The surface covered by this nanobody was a helical, highly charged patch on an odorant binding protein from noctuid moths. Acidic and basic side chains lay close together there, alongside a leucine and a tyrosine.

Target sequence: MFKVELALVILFLGLVHCHNKTHVKTEAIQMKKRYQMECIEETRVDADAISEVRKGHWSVSKEQLQLVKDWALCAMIKSGLMTKQGVYKIDVALQKVPRTERYNAEKLIDKCLSTKAIPAPDIAFEFVKCYQKTNANYTVSIF

Starting nanobody: EVQLVESGGGVVQPGGSLRLSCVASRISISFSAMAWYRQTPGNQRDWLATITIIGRTKYADSVKGRFTVSRDNAKNTVYLQMNSLRPEDTALYYCRDVYDNYWGQGTLVTVSS

Here is the predicted structure of the unmutated complex.
């Protein structure tokens, strides 16, 4: 209803689904999408390359590969999950994970940080690619 | 109420060892990273060591090689083994449940001859 004709009154969104959890997830998804789009503009990466990455297709052309790495780092930084030096902010990530899920979330993060990737854009690229393959839905990556 | 209670502090000579314990009640430490800090008068708390949920450890440079953090989730307890103690290690030592942000009241360690 809110999106259809009015789209202007935020309060109506919560009434349709009867769950604050659904509304919060929608805002979190929109925030992640905004960071991804901002980082396309900042890095000049091809938007079509990022569209393929969102689908899980990481076979990036030679011309675009470095830009996709730069984009991944940009999005991780904007999400508050990584420093510009490529250091993962595990405390920030796990504080947002429900208590009973933190063990599994830390194991997945640790697995995806075990690469020998250097420098920071490569660290971000390998982490995002690795984590997407797990299909976990924690707020510990950019998707 | 959630409580973290540190113990094992005391007076020890330079070069000596102490083992601190932090027992949690009304919360399980198995769901959080646990950390140790220390504080001297007039200063902010200094981070010393962290042990993560899966057992990874990190240390401040000032204590690396001398201090060891460990956890026993079955006893709901975190430990700090302190070896080769120096007078500058004299401080009030705190444990912290990092992800849920609980602090203990501290245990005093005094290193003096």
């Amino acid at each position: 209803m809110f999106k259809v004709e009015l789209a202007l009154v935020i309060l109506f969104l919560g009434l349709v689904h009867c769950h604050n959890k659904t509304h919060v997830k929608t805002e979190a998804i929109q925030m992640k999408k905004r960071y991804q789009m901002e980082c396309i503009e900042e890095t000049r990466v091809d938007a079509d390359a990022i569209s393929e990455v969102r689908k899980g297709h990481w076979s990036v052309s030679k011309e675009q590969l470095q830009l996709v790495k730069d984009w991944a780092l940009c999005a991780m930084i904007k999400s508050g999950l990584m420093t510009k030096q490529g250091v993962y902010k595990i405390d920030v990530a796990l504080q947002k994970v429900p208590r009973t899920e933190r063990y599994n979330a830390e194991k997945l993060i640790d697995k995806c940080l075990s690469t020998k990737a250097i420098p920071a854009p490569d660290i971000a690229f390998e982490f995002v690619k690795c984590y997407q393959k797990t299909n976990a839905n924690y707020t510990v990556s950019i998707f | 109420e959630v409580q973290l209670v540190e113990s094992g502090g005391g007076v020890v000579q330079p070069g000596g060892s102490l083992r601190l314990s932090c027992v949690a009640s009304r919360i399980s430490i198995s769901f959080s990273a646990m950390a140790w800090y220390r504080q001297t008068p007039g200063n902010q708390r200094d981070w010393l060591a962290t042990i993560t949920i899966i057992g990874r450890t990190k240390y401040a440079d000032s204590v690396k090689g001398r201090f060891t953090v460990s956890r026993d989730n079955a006893k709901n307890t975190v430990y700090l083994q302190m070896n080769s103690l120096r007078p500058e290690d004299t401080a009030l030592y705190y444990c912290r449940d990092v992800y849920d942000n609980y602090w203990g009241q501290g245990t005093l360690v005094t290193v003096s001859s």

Residues are numbered sequentially along each chain, without an antibody numbering scheme. Every structure, gain and loss described here was a computational estimate, not a measurement.

In the starting model, the binder's CDR1 lay against target Arg99, Thr100 and Arg102. CDR2 covered target Arg102, Tyr103, Glu106 and Asp110, while CDR3 reached target Asp91, Leu94, Gln95 and both arginines. Each mutant was made from, and compared with, the best design so far, called the working design.

The mutant S28W, I54F, R56E was predicted to bind worse. Binder Arg56 in CDR2 had formed a salt bridge with target Asp110, so a glutamate there may have been repelled. The mutant could not be placed reliably on the target, leaving its contacts unknown.

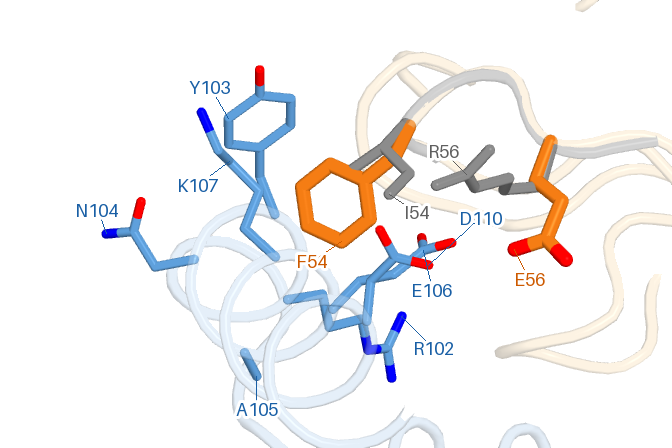
I54F and R56E overlaid on the earlier pose near target Tyr103, Glu106 and Asp110, with old side chains gray, new ones orange and target residues blue. Dashes in these pictures mark polar contacts in a single prediction; some don't hold up in repeat predictions, and the text doesn't count them.

S28R, I53Y, I54V was disfavored by the calculation. Binder Ile53 and Ile54 had both rested against target Tyr103 while their backbones hydrogen-bonded to target Glu106. Enlarging one and shortening the other may have spoiled this fit, though no dependable model emerged.

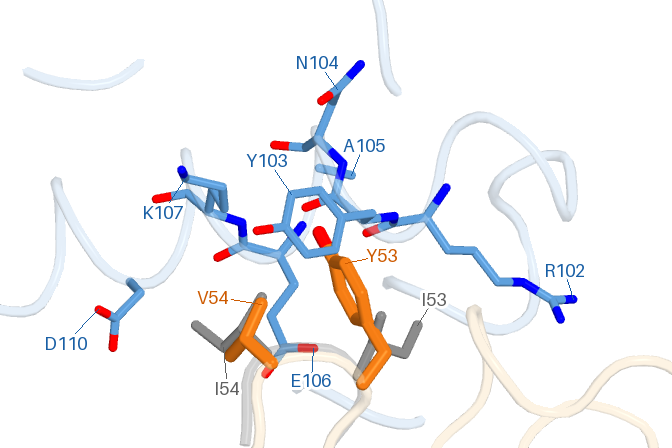
I53Y and I54V overlaid on the earlier pose near target Arg102, Tyr103 and Glu106.

Pairing I53L with I54A gave a poorer predicted binder, whose position was uncertain. Leucine preserved side-chain size, but alanine removed most of the hydrocarbon that binder Ile54 had laid across target Tyr103, Glu106 and Asp110, a plausible cost.

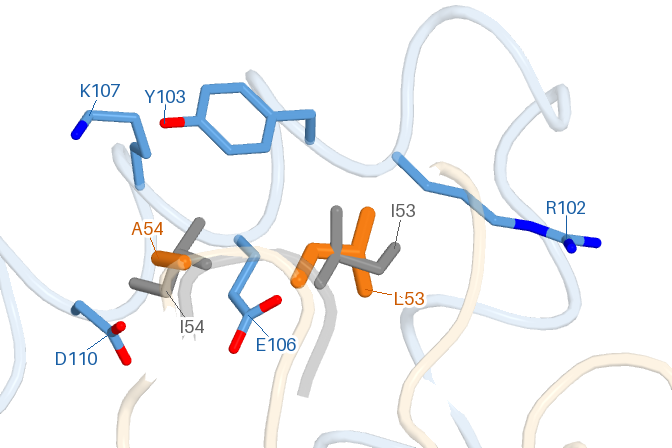
I53L and I54A with target Arg102, Tyr103, Glu106 and Asp110.

R56K with Y99K was predicted to be deleterious. Binder Tyr99 in CDR3 had nestled among target Asp91, Leu94, Gln95 and Arg102. The new contacts were unresolved, but lysine may have suited that partly nonpolar site poorly, and binder Lys56 lacked arginine's forked group for pairing with target Asp110.

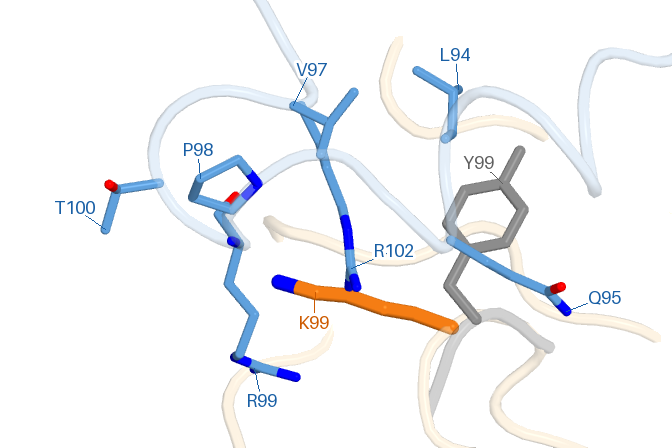
Y99K overlaid on the earlier pose near target Leu94, Gln95 and Arg102.

The replacements F31Y and Y99W brought a predicted loss and no trustworthy placement. Binder Phe31 in CDR1 had leaned on target Arg99 and Thr100. Both new side chains were larger aromatics, so crowding at either site was possible.

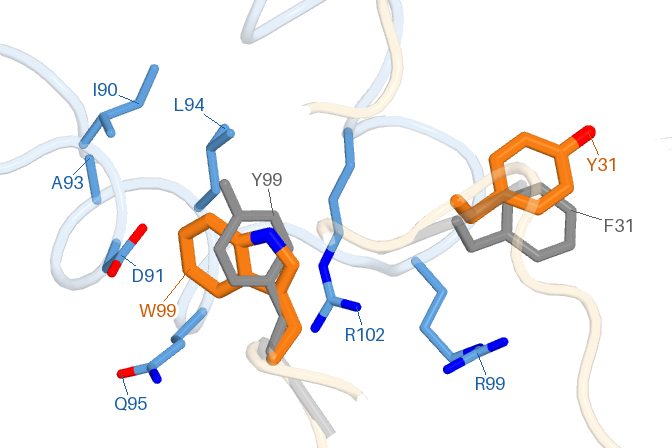
Y99W and F31Y overlaid on the earlier pose near target Leu94, Gln95 and Arg99.

The calculation disfavored I27Q, Y99W, D100M. Binder Asp100 in CDR3 had formed salt bridges with target Arg99 and Arg102. Although the new arrangement was uncertain, uncharged methionine could not have maintained either pairing.

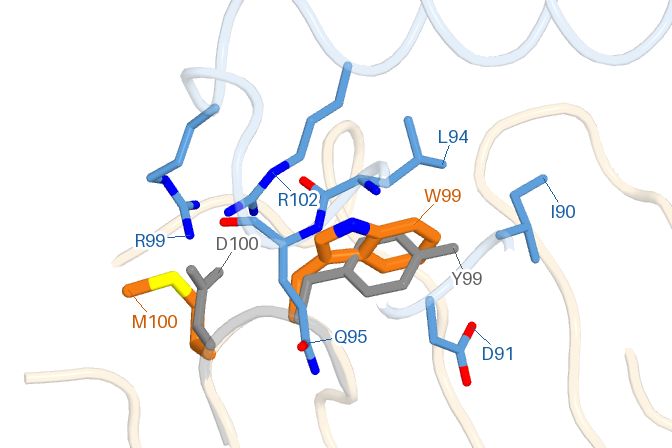
Y99W and D100M overlaid on the earlier pose near target Leu94, Arg99 and Arg102.

I53K, I54Q, V98Y was a poorer predicted binder, with no reliable orientation. It made two hydrophobic CDR2 residues polar and perhaps brought a positive charge too near target Arg102. Binder Val98 had only grazed target Asp91 and Gln95, giving little clue to the tyrosine's effect.

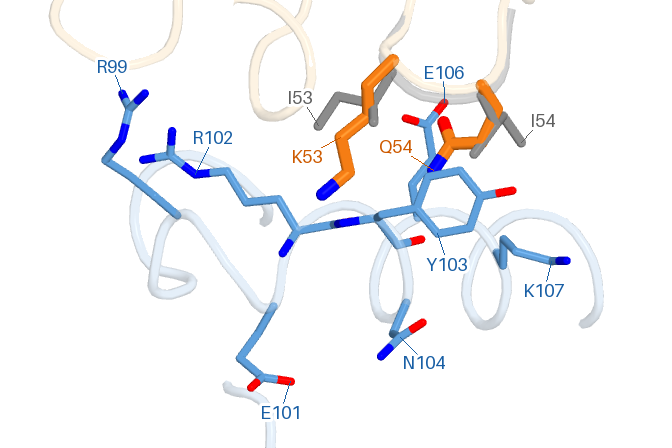
I53K and I54Q overlaid on the earlier pose near target Arg102, Tyr103 and Glu106.

With I27Q, T52Q and D100Y, the nanobody was predicted to bind worse. Binder Ile27 had touched target Arg99, and binder Thr52 had hydrogen-bonded to target Glu106. What replaced those contacts was unclear, but losing the charge of binder Asp100 was again a possible cause.

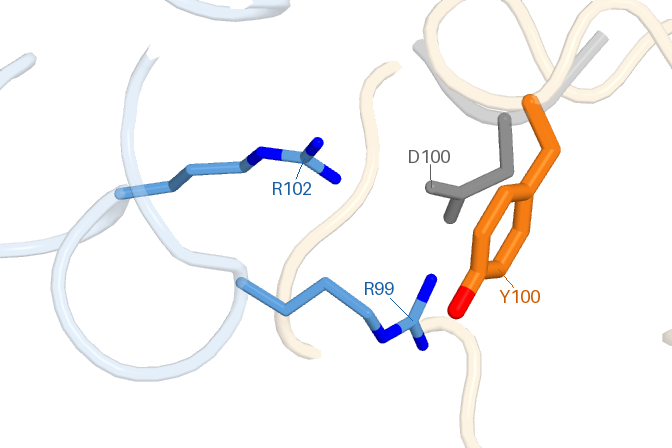
D100Y overlaid on the earlier pose near target Arg99 and Arg102.

R56F, V98L, Y99T produced a predicted loss. Phenylalanine could not form a salt bridge with target Asp110, and threonine offered less surface than tyrosine to target Leu94 and Gln95. Without a credible model, both remained tentative explanations.

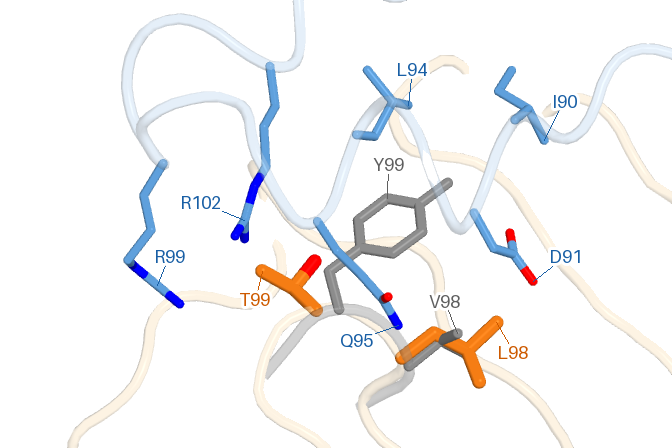
Y99T and V98L overlaid on the earlier pose near target Asp91, Leu94 and Gln95.

The pair I54L and D100N was predicted to be deleterious, leaving the complex poorly defined. Both replacements roughly preserved size. This suggested that the charge facing target Arg99 and Arg102 mattered, or the side-chain branching against target Tyr103, or both.

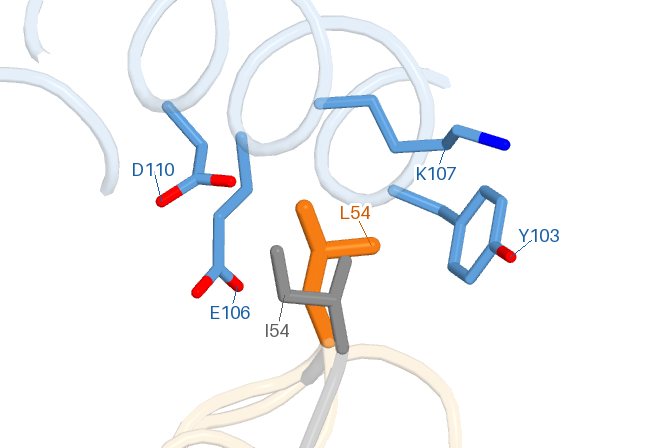
I54L overlaid on the earlier pose near target Tyr103, Glu106 and Asp110.

I54F with Y99F was disfavored by the calculation. A rigid ring may have fitted poorly where binder Ile54 had met the target helix. Binder Tyr99 lost only a hydroxyl that had shown no hydrogen bond to the target, but the mutant's uncertain placement left the cause open.

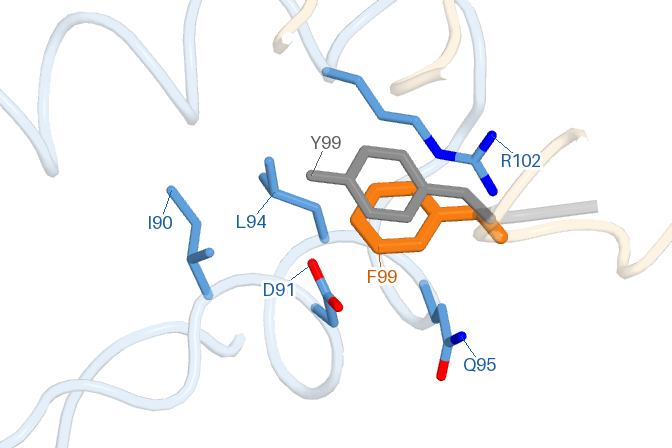
Y99F overlaid on the earlier pose near target Asp91, Leu94 and Arg102.

Combining S28N, T52V and Y99I gave a poorer predicted binder. Valine resembled binder Thr52 in shape but lacked a hydroxyl to offer target Glu106, and isoleucine may have fitted awkwardly beside target Leu94. The model was too uncertain to confirm either idea.

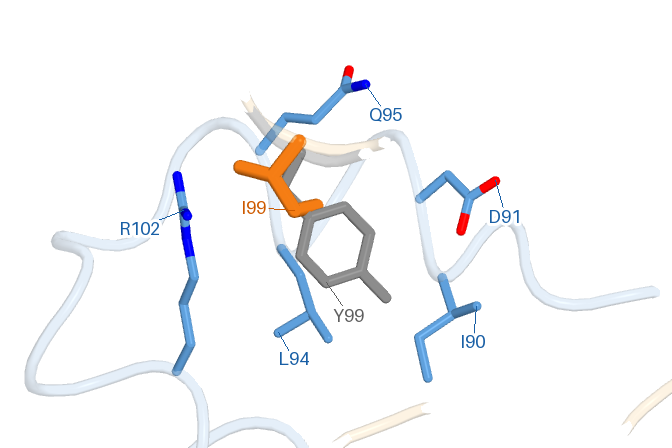
Y99I overlaid on the earlier pose near target Asp91, Leu94 and Gln95.

I27T, S28E, I53V was predicted to bind worse, and its contacts could not be assigned. Shortening binder Ile27 and Ile53 may have loosened the packing against target Arg99, Arg102 and Tyr103. A new acid near target Arg99 evidently did not compensate.

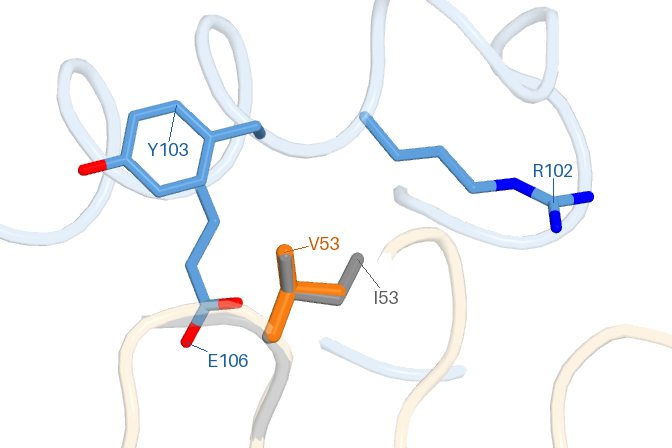
I53V overlaid on the earlier pose near target Arg102, Tyr103 and Glu106.

For I27D, T52N, V98H, the result was a predicted loss without a dependable structure. The replacements altered binder residues facing target Arg99, Glu106 and Asp91, respectively, and the old contacts singled out no cause. The starting nanobody was still the working design.

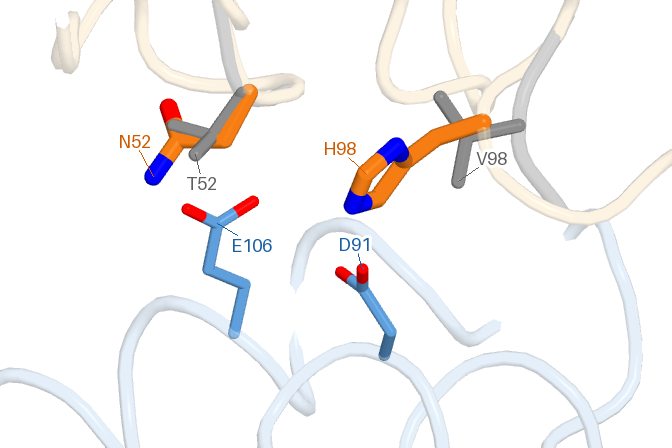
V98H and T52N overlaid on the earlier pose near target Asp91 and Glu106.

The mutant F31H, T52R, I53L was predicted to bind better and became the working design. Binder His31 kept the ring contacts with target Arg99 and Thr100 and added a hydrogen bond to the backbone of that arginine, something a phenyl ring could not supply. Where binder Thr52 had hydrogen-bonded to target Glu106, the longer, positive Arg52 formed salt bridges with both target Glu106 and Asp110.

Binder Leu53 still lay against target Arg102 and Tyr103. The backbones of binder residues 53 and 54 lost their hydrogen bonds to target Glu106, while binder Tyr99 gained one to it. Better charge pairing plausibly outweighed the losses, but no single replacement could be credited.

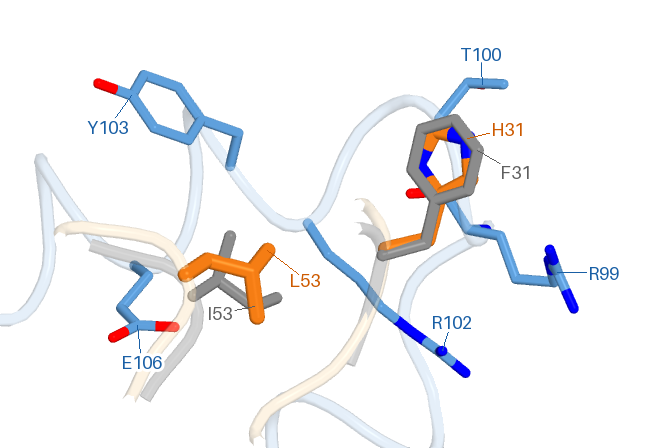
F31H and I53L with target Arg99, Thr100, Arg102 and Tyr103.

L53Y with Y99N was strongly disfavored by the calculation and was not kept. Tyrosine may have been too bulky where binder Leu53 had met target Arg102 and Tyr103, in keeping with the earlier mutant containing I53Y. Small, polar asparagine probably gave up much of binder Tyr99's packing around target Leu94. No reliable placement was obtained to check this.

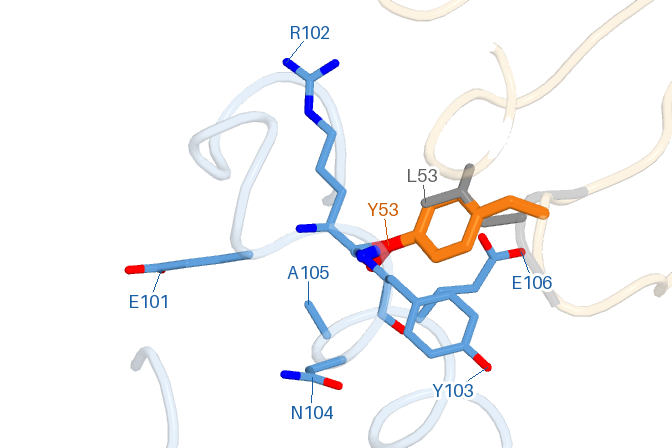
L53Y with target Arg102, Tyr103 and Glu106.

S28N with Y99L brought a large predicted gain, and both replacements were carried forward. Binder Asn28, like the serine before it, only brushed target Arg99. Binder Leu99 retained the contacts with target Asp91, Leu94, Gln95 and Arg102, losing tyrosine's hydrogen bond to target Glu106 but making one from its own backbone to target Gln95.

Elsewhere, binder Arg52 exchanged its salt bridge with target Asp110 for one with target Asp91, and binder His31 lost its hydrogen bond to the backbone of target Arg99. The more compact leucine may have let the loops settle into a better fit, although its effect was not separated from that of S28N.

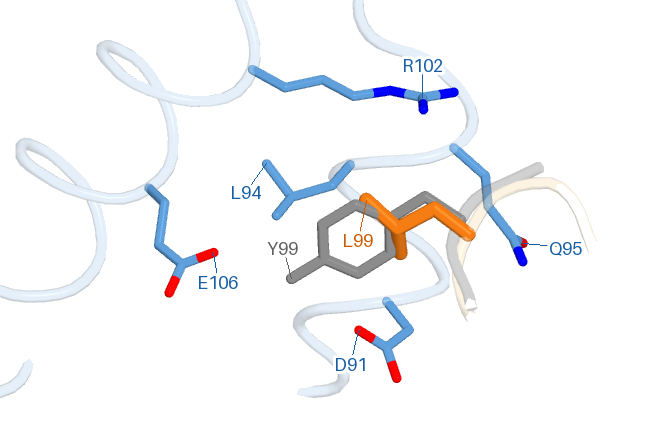
Y99L with target Asp91, Leu94, Gln95, Arg102 and Glu106.

The best design overall carried S28N, F31H, T52R, I53L and Y99L. It was a far better predicted binder than the start, and its interface was modelled with confidence.

Final nanobody: EVQLVESGGGVVQPGGSLRLSCVASRINISHSAMAWYRQTPGNQRDWLATIRLIGRTKYADSVKGRFTVSRDNAKNTVYLQMNSLRPEDTALYYCRDVLDNYWGQGTLVTVSS

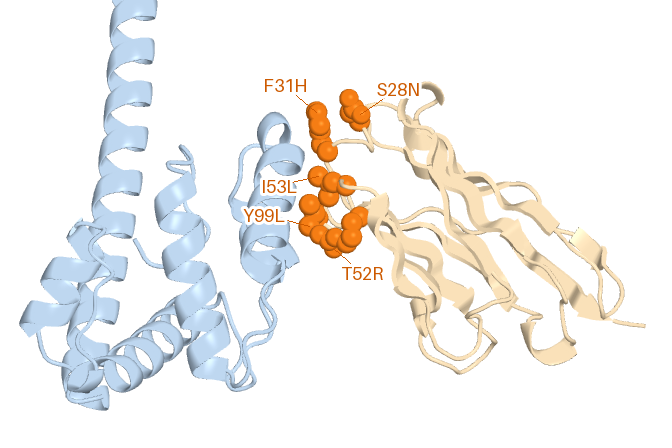
The final complex, with the target pale blue, the binder pale orange and side chains that differ from the start as orange spheres.

The predictions favored a binder that matched both kinds of charge on this patch. Binder Arg52 and Arg56 met the target acids Asp91, Glu106 and Asp110, while binder Asp100 met target Arg99 and Arg102. Medium-sized aliphatic residues supplied much of the packing, with binder Leu53 and Ile54 around target Tyr103 and binder Leu99 beside target Leu94. Binder His31 provided a small ring against target Arg99 and Thr100.

Combinations were disfavored when they replaced binder Ile54, Arg56 or Asp100, or put tyrosine, lysine or valine at binder position 53. At binder position 99, leucine was the only replacement found in a favored mutant, and even its isomer isoleucine appeared in a disfavored one. Because every mutant held several replacements, these predicted preferences applied to combinations and remained inferences for any one position.